# Nanobody contacts on the helical face of EthD

An arginine stood out on this face of EthD, the ethyl tert-butyl ether degradation protein from Mycobacteriales. It projected from a helix alongside several acidic residues, next to a patch of aromatic and aliphatic side chains. The binder was a 125-residue nanobody, numbered here sequentially along the chain, as is the target, with no antibody scheme applied.

Target sequence: MSVHLIFCVKRLETISQEKFLDYWHNVHGPLVRERAEVLGILRYEQAHPVPGNPAGPIAQLRGAPDPFDGVASLWFESLEQFQAGGSTPEGRRAAGELLEDEKRFIDLEKSPLWLADDRVVV

Starting nanobody: QVQLVESGGGSVQAGGSLRLSCAASGKTDRVLAYGWFRQAPGKEREGVAALNPIIDLPYYADSVKGRFTVSLDNAKNTVYLQMNSLKPEDTALYYCAASTVPILRFLLPESYDYWGQGTQVTVSA

Modelled complex:
């Protein structure tokens, strides 16, 4: 069964949301794509906020905290494939390079990241 | 396709200042990094300063930190290198470079695909 790595991203406070989204998609995204095979990434998606925050009223009714600036989703064939990416010299290098780029625009201490097992309900 | 033309080089006494310009033309909206490099006689080309234009993030070699400033005028598509407190060791042919693909190491010449012809900076003691 595939596993889903979820990364809820807060931008560095020195970067506007517009510049963050531009960099994330147009600079960071291709860096991930180039490293996907070596890391065992089957699918990579970036969730960008919809302009105007149309879910804002729904969030407000729930007393929700401020949203993240984006969510990255990465899928791997299995937990073993996810772990294998970190186990080879090439995978460690690729992962290290992506982490180095993330430090340039992401507030990592405020950006939670975890593995999930997707359960389809609808 | 990006074309780069440097200007502003010249001769100056140690302690002086110069401002280099790099006029970019062509598909400049695709540029993801600008860099300034230099090459002294008998030496390898080395990174001096670079700029990520999307998030306004500059990079500097240790040898020029605090003395040089890189900037971009988006309206003119022109990258500047302000060089202050110049030393004879700064004497070199200075090149402007650009990349239209994402790069990780901004001060490495191998990261860049487009290059200007260079402008000479000479700093006399």
């Amino acid at each position: 069964m595939s596993v889903h790595l979820i990364f809820c991203v807060k931008r560095l406070e020195t970067i506007s949301q517009e510049k963050f989204l531009d960099y994330w998609h147009n600079v960071h995204g291709p860096l991930v794509r180039e490293r996907a095979e070596v890391l065992g990434i089957l699918r990579y998606e970036q969730a960008h906020p919809v302009p105007g925050n149309p879910a804002g009223p729904i969030a407000q009714l729930r007393g929700a905290p401020d949203p993240f600036d984006g969510v990255a989703s990465l899928w791997f064939e299995s937990l073993e494939q996810f772990q294998a990416g970190g186990s080879t010299p090439e995978g460690r290098r690729a992962a290290g390079e992506l982490l180095e780029d993330e430090k340039r625009f992401i507030d990592l201490e405020k950006s939670p990241l975890w593995l999930a097992d997707d359960r389809v309900v609808v | 396709q990006v074309q780069l033309v440097e200007s502003g080089g010249g001769s100056v006494q140690a302690g002086g200042s110069l401002r280099l310009s790099c006029a970019a033309s062509g598909k400049t909206d695709r540029v993801l990094a600008y860099g300034w490099f230099r090459q002294a006689p008998g030496k390898e080309r080395e990174g001096v300063a670079a700029l990520n234009p999307i998030i306004d993030l500059p990079y500097y070699a240790d040898s020029v930190k605090g003395r040089f400033t890189v900037s971009l005028d988006n309206a003119k598509n022109t990258v500047y290198l302000q060089m202050n407190s110049l030393k004879p060791e700064d004497t070199a042919l200075y090149y402007c470079a650009a990349s239209t693909v994402p790069i990780l190491r901004f001060l490495l010449p191998e990261s860049y695909d487009y290059w200007g012809q260079g402008t000479q900076v000479t700093v006399s003691a």

All structures, and every verdict on whether a mutation helped, hurt or preserved binding, came from computation and were not measured.

At the start, the target's arginine, R104, touched binder L57 and F106 and made a hydrogen bond with the backbone of binder L104. CDR2 covered target I15, D22 and Y23, while CDR3 ran across target V27, P30 and L31 toward E97 and D101. Each candidate was built on the best design so far, called the working design, and compared with it.

## The surface around target Y23 and V27

The first candidate was P102A, and its predicted binding held about level. The CDR3 proline had rested against target V27, P30 and L31, and the smaller alanine kept V27 and L31 but lost P30. The ring seemed dispensable, but the working design stayed as it was.

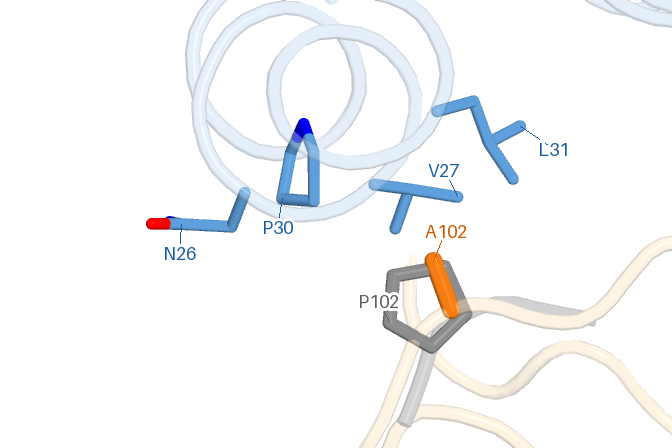
P102A near target V27, P30 and L31, with the old side chain gray, the new one orange and target residues blue. In every panel, a dashed line is a polar contact in that particular model; a bond that most other predictions lack is treated as absent in the text.

With I55W, the binder was predicted to hold the target less tightly. This CDR2 isoleucine had sat against target I15 and Y23, and the tryptophan variant could not be placed with confidence. An indole may be too bulky for that space. The isoleucine stayed.

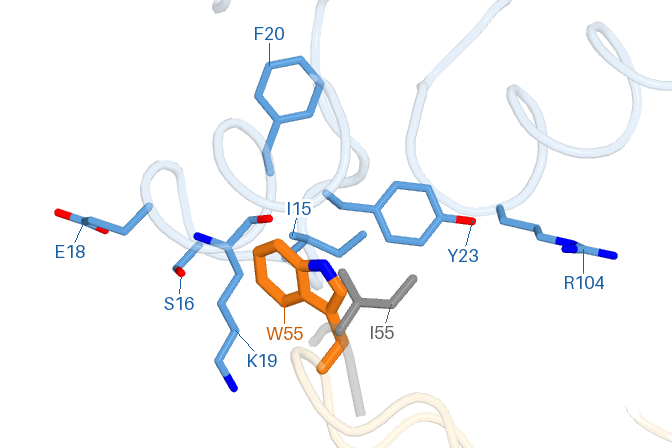
I55W, laid onto the earlier design's pose, near target I15, K19 and Y23.

One would expect N52Q+F106V to bind more tightly than the working design. In CDR2, glutamine kept the asparagine's contact with target Y23. In CDR3, valine gave up the phenylalanine's contact with target R104, while neighboring binder R105 gained a salt bridge to target E100. That charge pair may have contributed, though neither mutation could be credited alone. Both were carried forward.

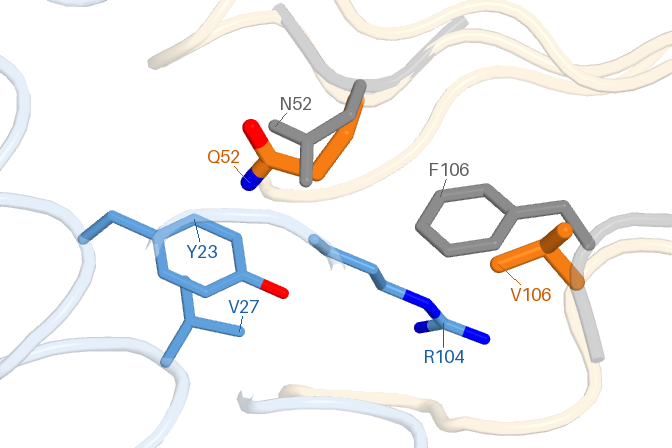
N52Q+F106V with target Y23, V27 and R104.

## CDR3 along the target helices

The computed change in binding for L104E was a large decrease. The binder's leucine had lain against target E97 and D101, with its backbone bonded to target R104, and the variant had no reliable pose. A glutamate here would face acidic residues, so repulsion was a likely cause. It was set aside.

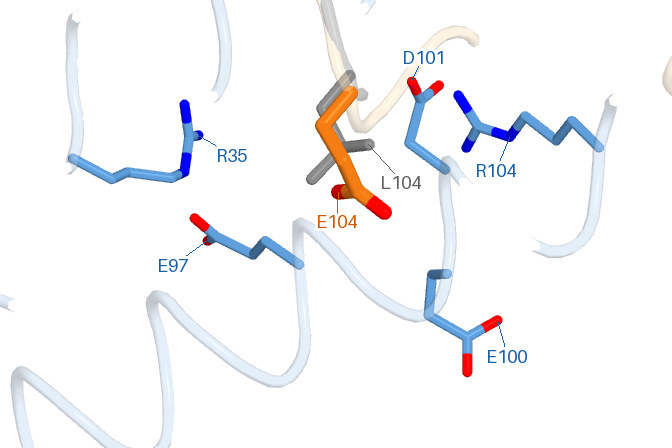
L104E among target E97, E100, D101 and R104.

What P102A did, when tried again on the updated working design, was boost predicted binding. This time alanine touched target V27, P30 and L31, just as proline had. The contacts did not explain the gain, but the two results suggested that the value of a mutation can depend on the surrounding sequence. Alanine joined the working design.

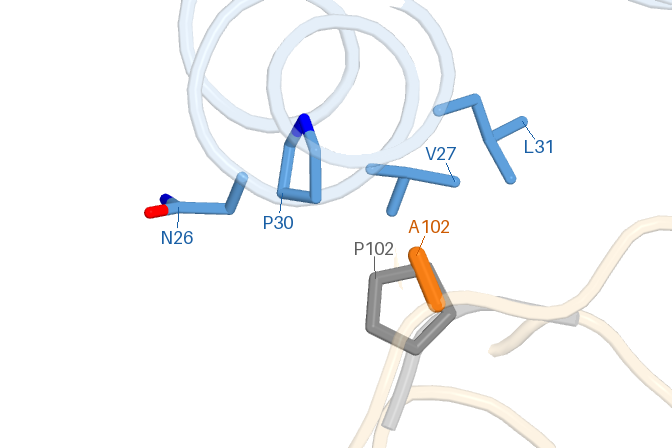
P102A in the updated design, beside target V27, P30 and L31.

According to the model, A102D probably lowered affinity by a wide margin. Aspartate kept no steady hold on the target's V27, P30 and L31 patch, and binder L104 lost its contact with target D101. A charged group is costly to strip of water, and this nonpolar patch presumably offered nothing in return. Alanine remained.

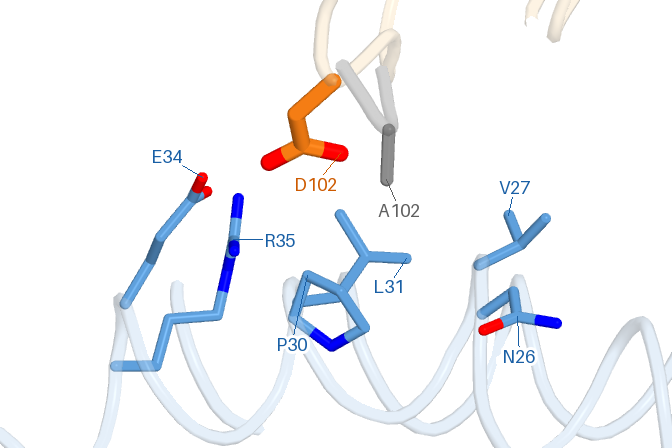
A102D near target V27, P30, L31 and E34.

## The neighborhood of target R104

Next came Q52R+Y59I, for which predicted binding worsened. Arginine at binder position 52 still met target Y23, but also brought positive charge up against target R104. Binder Y59, on the CDR2 side, had by now been lying against R104 and hydrogen bonding to it, whereas isoleucine made no lasting contact. Binder L104 also lost target D101. Repulsion and the missing tyrosine were both plausible causes, and the pair was dropped.

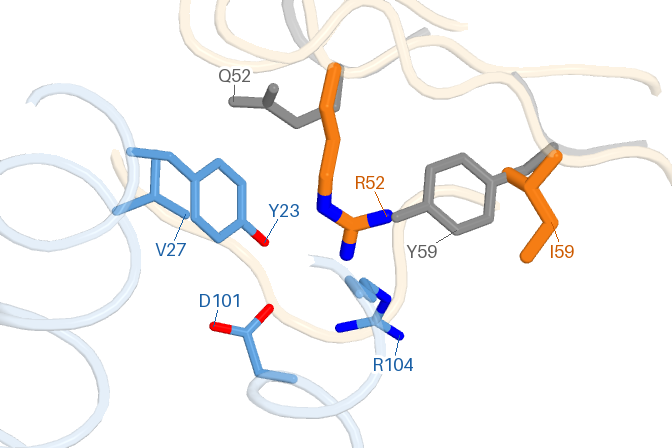
Q52R+Y59I with target Y23, D101 and R104.

With Y59R+L104I, the modelled binder appeared to bind less tightly. Arginine replaced the tyrosine's favorable contacts with a like charge near target R104. The CDR3 isoleucine kept the backbone hydrogen bond and target E97, but traded E100 and D101 for L31. Binder L32 picked up target V27, and binder Q52 switched from lying against target Y23 to hydrogen bonding with it. The charge clash was a reasonable suspect, though it was not isolated. Neither mutation was kept.

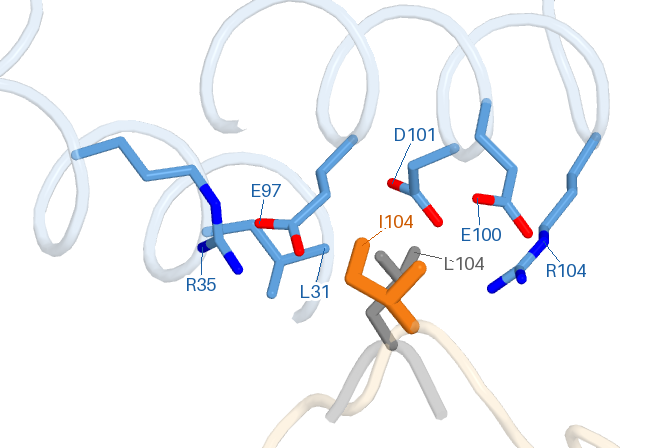
The L104I mutation among target L31, E97, D101 and R104.

## The aliphatic side chains of CDR2 and CDR3

One would expect I54L+I55L to bind far more weakly than the working design. Binder position 54 kept target D22 and Y23 but lost K19, while position 55 still touched target I15, K19 and Y23. So small a change in contacts hardly accounted for the drop. Leucine branches farther from the backbone than isoleucine, which may have altered the fit or the loop's shape. Both isoleucines stayed.

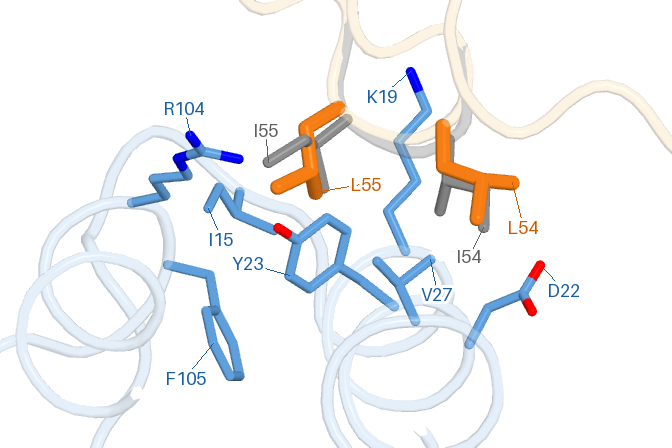
I54L+I55L against target I15, K19, D22 and Y23.

For I54L+R105L, the calculated effect on binding was a steep decrease, and no trustworthy pose emerged. The pair changed the CDR2 residue that met target K19, D22 and Y23, and removed the CDR3 salt bridge to target E100. Binder R105 had also sat close to the like charge of target R104, but any relief from removing it evidently fell short. The candidate was discarded.

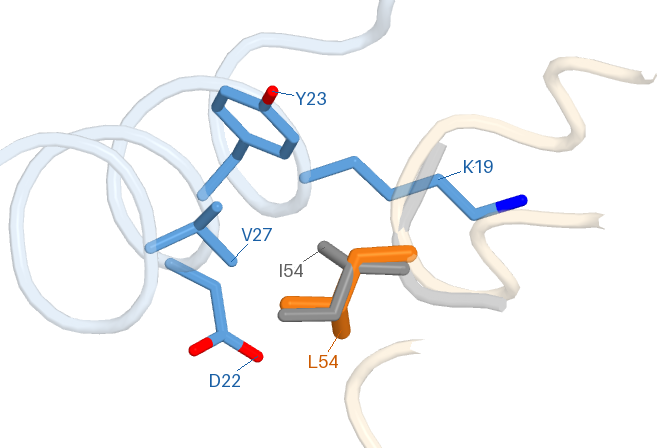
The I54L mutation near target K19, D22 and Y23.

What I103P+L104I did was sharply reduce predicted binding. In CDR3, I103 had only grazed target L31 and R104, and proline in its place made a backbone hydrogen bond to R104. Isoleucine at binder position 104 kept its own backbone bond and again shifted from target E100 and D101 toward L31. Binder L32 gained target V27, and Q52 bonded to target Y23. These contacts left the loss unexplained, although proline beside a β-branched residue could have strained the loop. The working design stood.

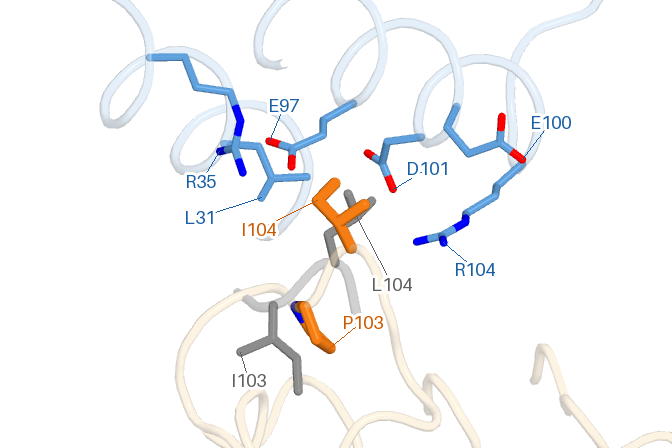
I103P+L104I with target L31, E97, D101 and R104.

The model indicated that I103F+L104S probably lowered affinity greatly, and it gave no dependable pose. Phenylalanine added bulk where the binder had only brushed target L31 and R104. Serine removed most of the side chain that had lain along target E97, E100 and D101. Either could have unsettled CDR3, and neither was retained.

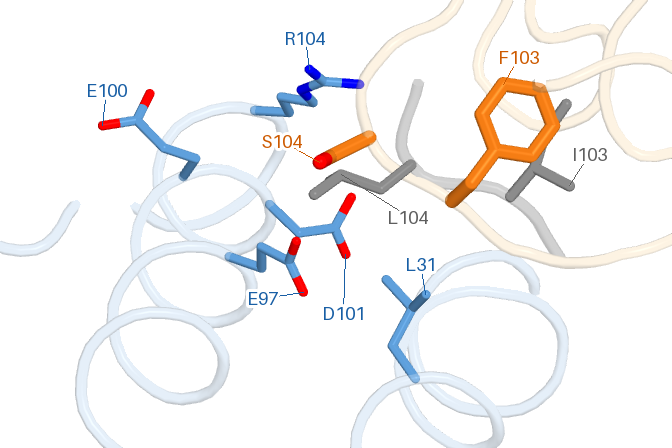
I103F+L104S near target L31, E97, E100 and R104.

The following candidate was I54V, and predicted binding worsened greatly. Valine kept target D22 and Y23 but, like leucine earlier, no longer reached K19. Since valine is also β-branched, branching alone was evidently not enough. This CDR2 position seemed to need isoleucine's length and shape together, and it was left unchanged.

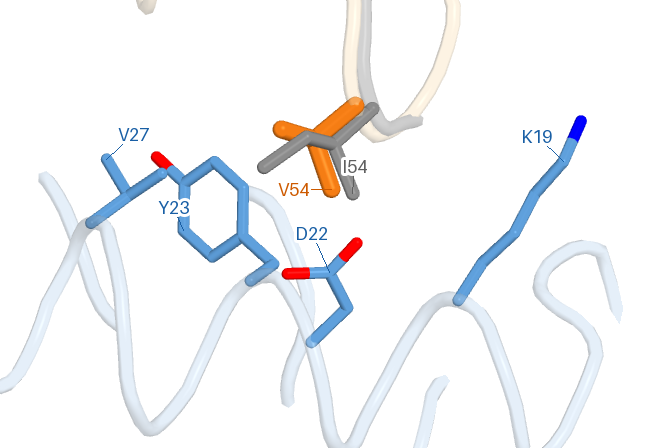
I54V beside target K19, D22 and Y23.

## The polar rim and the loop flanks

With D29V, the binder was predicted to grip the target more tightly. Neither residue at this CDR1 position made steady contact with the target, but the adjacent binder R30 gained a salt bridge to target D22. Removing a nearby negative charge may have freed the arginine or eased the loop's approach to the acidic residue. Valine was carried forward.

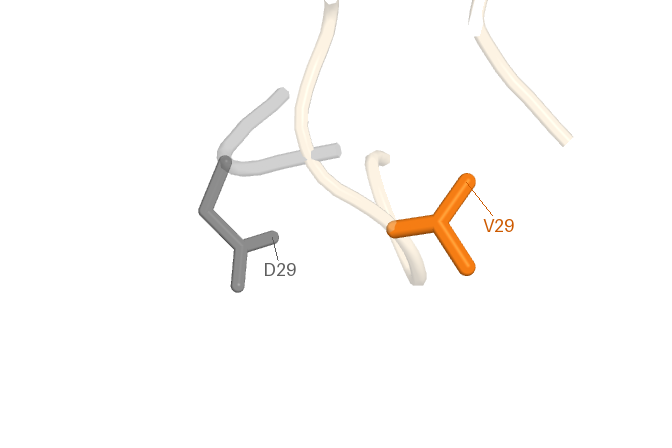
D29V, with the old binder laid onto the new pose and no target residue close enough to be drawn.

One would expect R30K+Y59K to bind much more weakly than the working design. Lysine in CDR1 preserved the salt bridge to target D22. Lysine at binder position 59 lost the tyrosine's hydrogen bond and packing, and placed positive charge near target R104. Binder Q52 again moved to a hydrogen bond with target Y23. Position 59 looked the likelier culprit, although it was never changed alone. The pair was rejected.

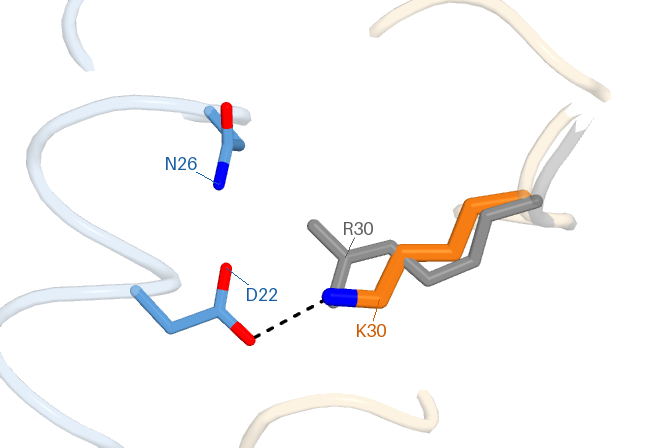
The R30K mutation near target D22 and N26.

The predicted change in binding for V106P+S111E was an increase. Neither CDR3 position had made steady contact before. Afterward, proline just skimmed target R104 and glutamate remained clear of the target. Direct contacts explained little, though proline may have steadied the loop. Both mutations entered the working design.

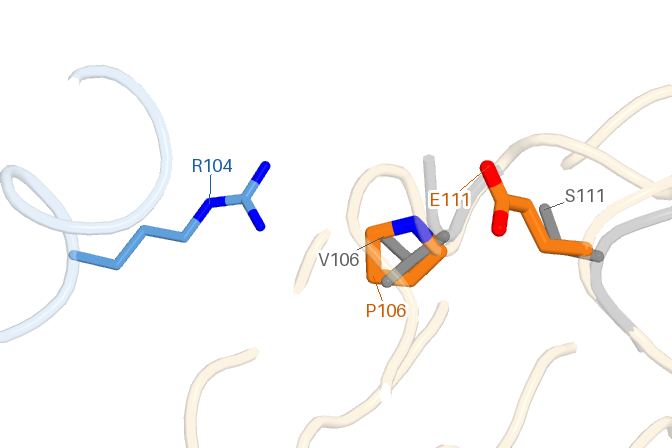
V106P+S111E with target R104.

What I55R+L104I did was cut predicted binding severely, leaving no pose that could be relied on. Binder I55 had nestled against target I15, K19 and Y23, where an arginine would bring charge to a largely nonpolar contact beside a lysine. The other mutation changed the leucine that now met target L31 and E97 and bonded through its backbone to R104. Their effects could not be separated, and both were dropped.

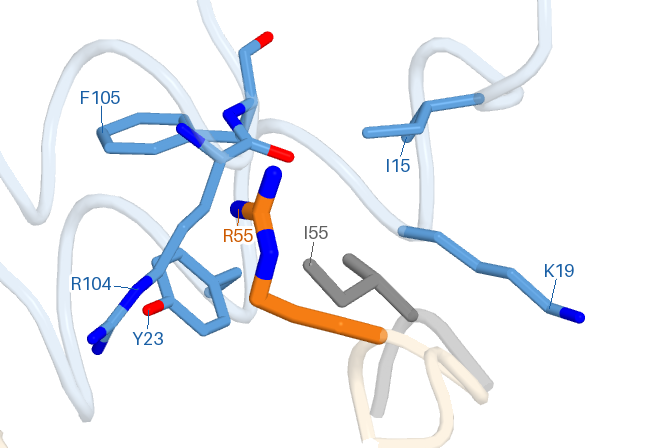
The I55R mutation, laid onto the earlier design's pose, near target I15, K19 and Y23.

By the model's estimate, D56G+R105G probably lowered affinity greatly. CDR2 position 56 had no steady target contact before or after. In CDR3, glycine erased the salt bridges that binder R105 was by then making with target E97 and E100, and binder A102 lost target P30. The lost charge pairing offered the simplest explanation, though glycines could also have loosened both loops. The working design was kept.

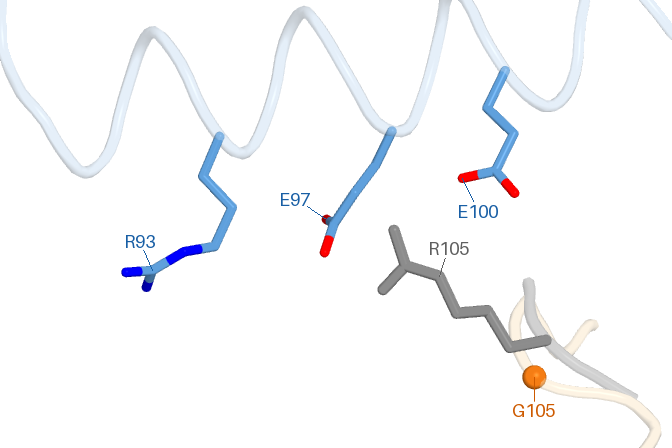
The R105G mutation near target R93, E97 and E100.

## The whole interface

The best design overall was the one produced by V106P+S111E. It differed from the start by D29V+N52Q+P102A+F106P+S111E, was predicted to bind far better, and had a confidently modelled interface.

Final nanobody: QVQLVESGGGSVQAGGSLRLSCAASGKTVRVLAYGWFRQAPGKEREGVAALQPIIDLPYYADSVKGRFTVSLDNAKNTVYLQMNSLKPEDTALYYCAASTVAILRPLLPEEYDYWGQGTQVTVSA

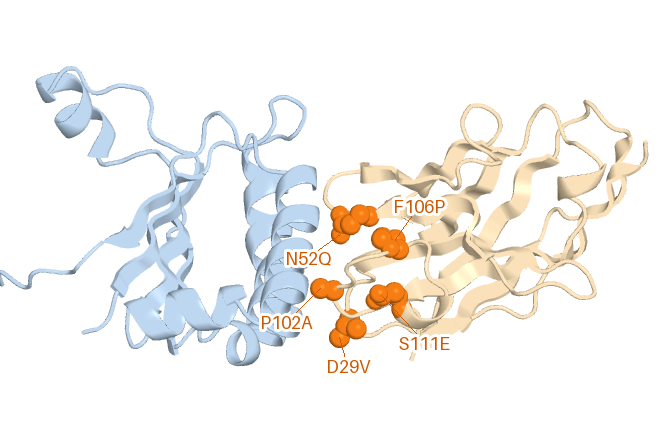
The final complex, with the target pale blue, the binder pale orange and side chains that differ from the start as orange spheres.

The predictions favored isoleucines at binder positions 54 and 55 against the target's I15 to Y23 region, with Q52 beside Y23. Over target V27, P30 and L31, they favored a small nonpolar residue at position 102. Around target R104, they favored uncharged partners: binder L57, Y59 with its ring and hydrogen bond, and the backbone of L104. Leucine was preferred at that last position, although its isoleucine and serine replacements were only tested alongside other mutations. At the rim, the favored arrangement paired binder R30 with target D22, and binder R105 with target E97 and E100.

The predictions disfavored acidic residues at binder positions 102 and 104, tryptophan at 55 and even a trim to valine at 54. Candidates that put positive charge at 52 or 59, or removed R105, also fared worse, always as paired mutations. The computed gains came from candidates that preserved the nonpolar core and the arginines while making modest changes in or beside the contacts, some at positions that did not touch the target at all.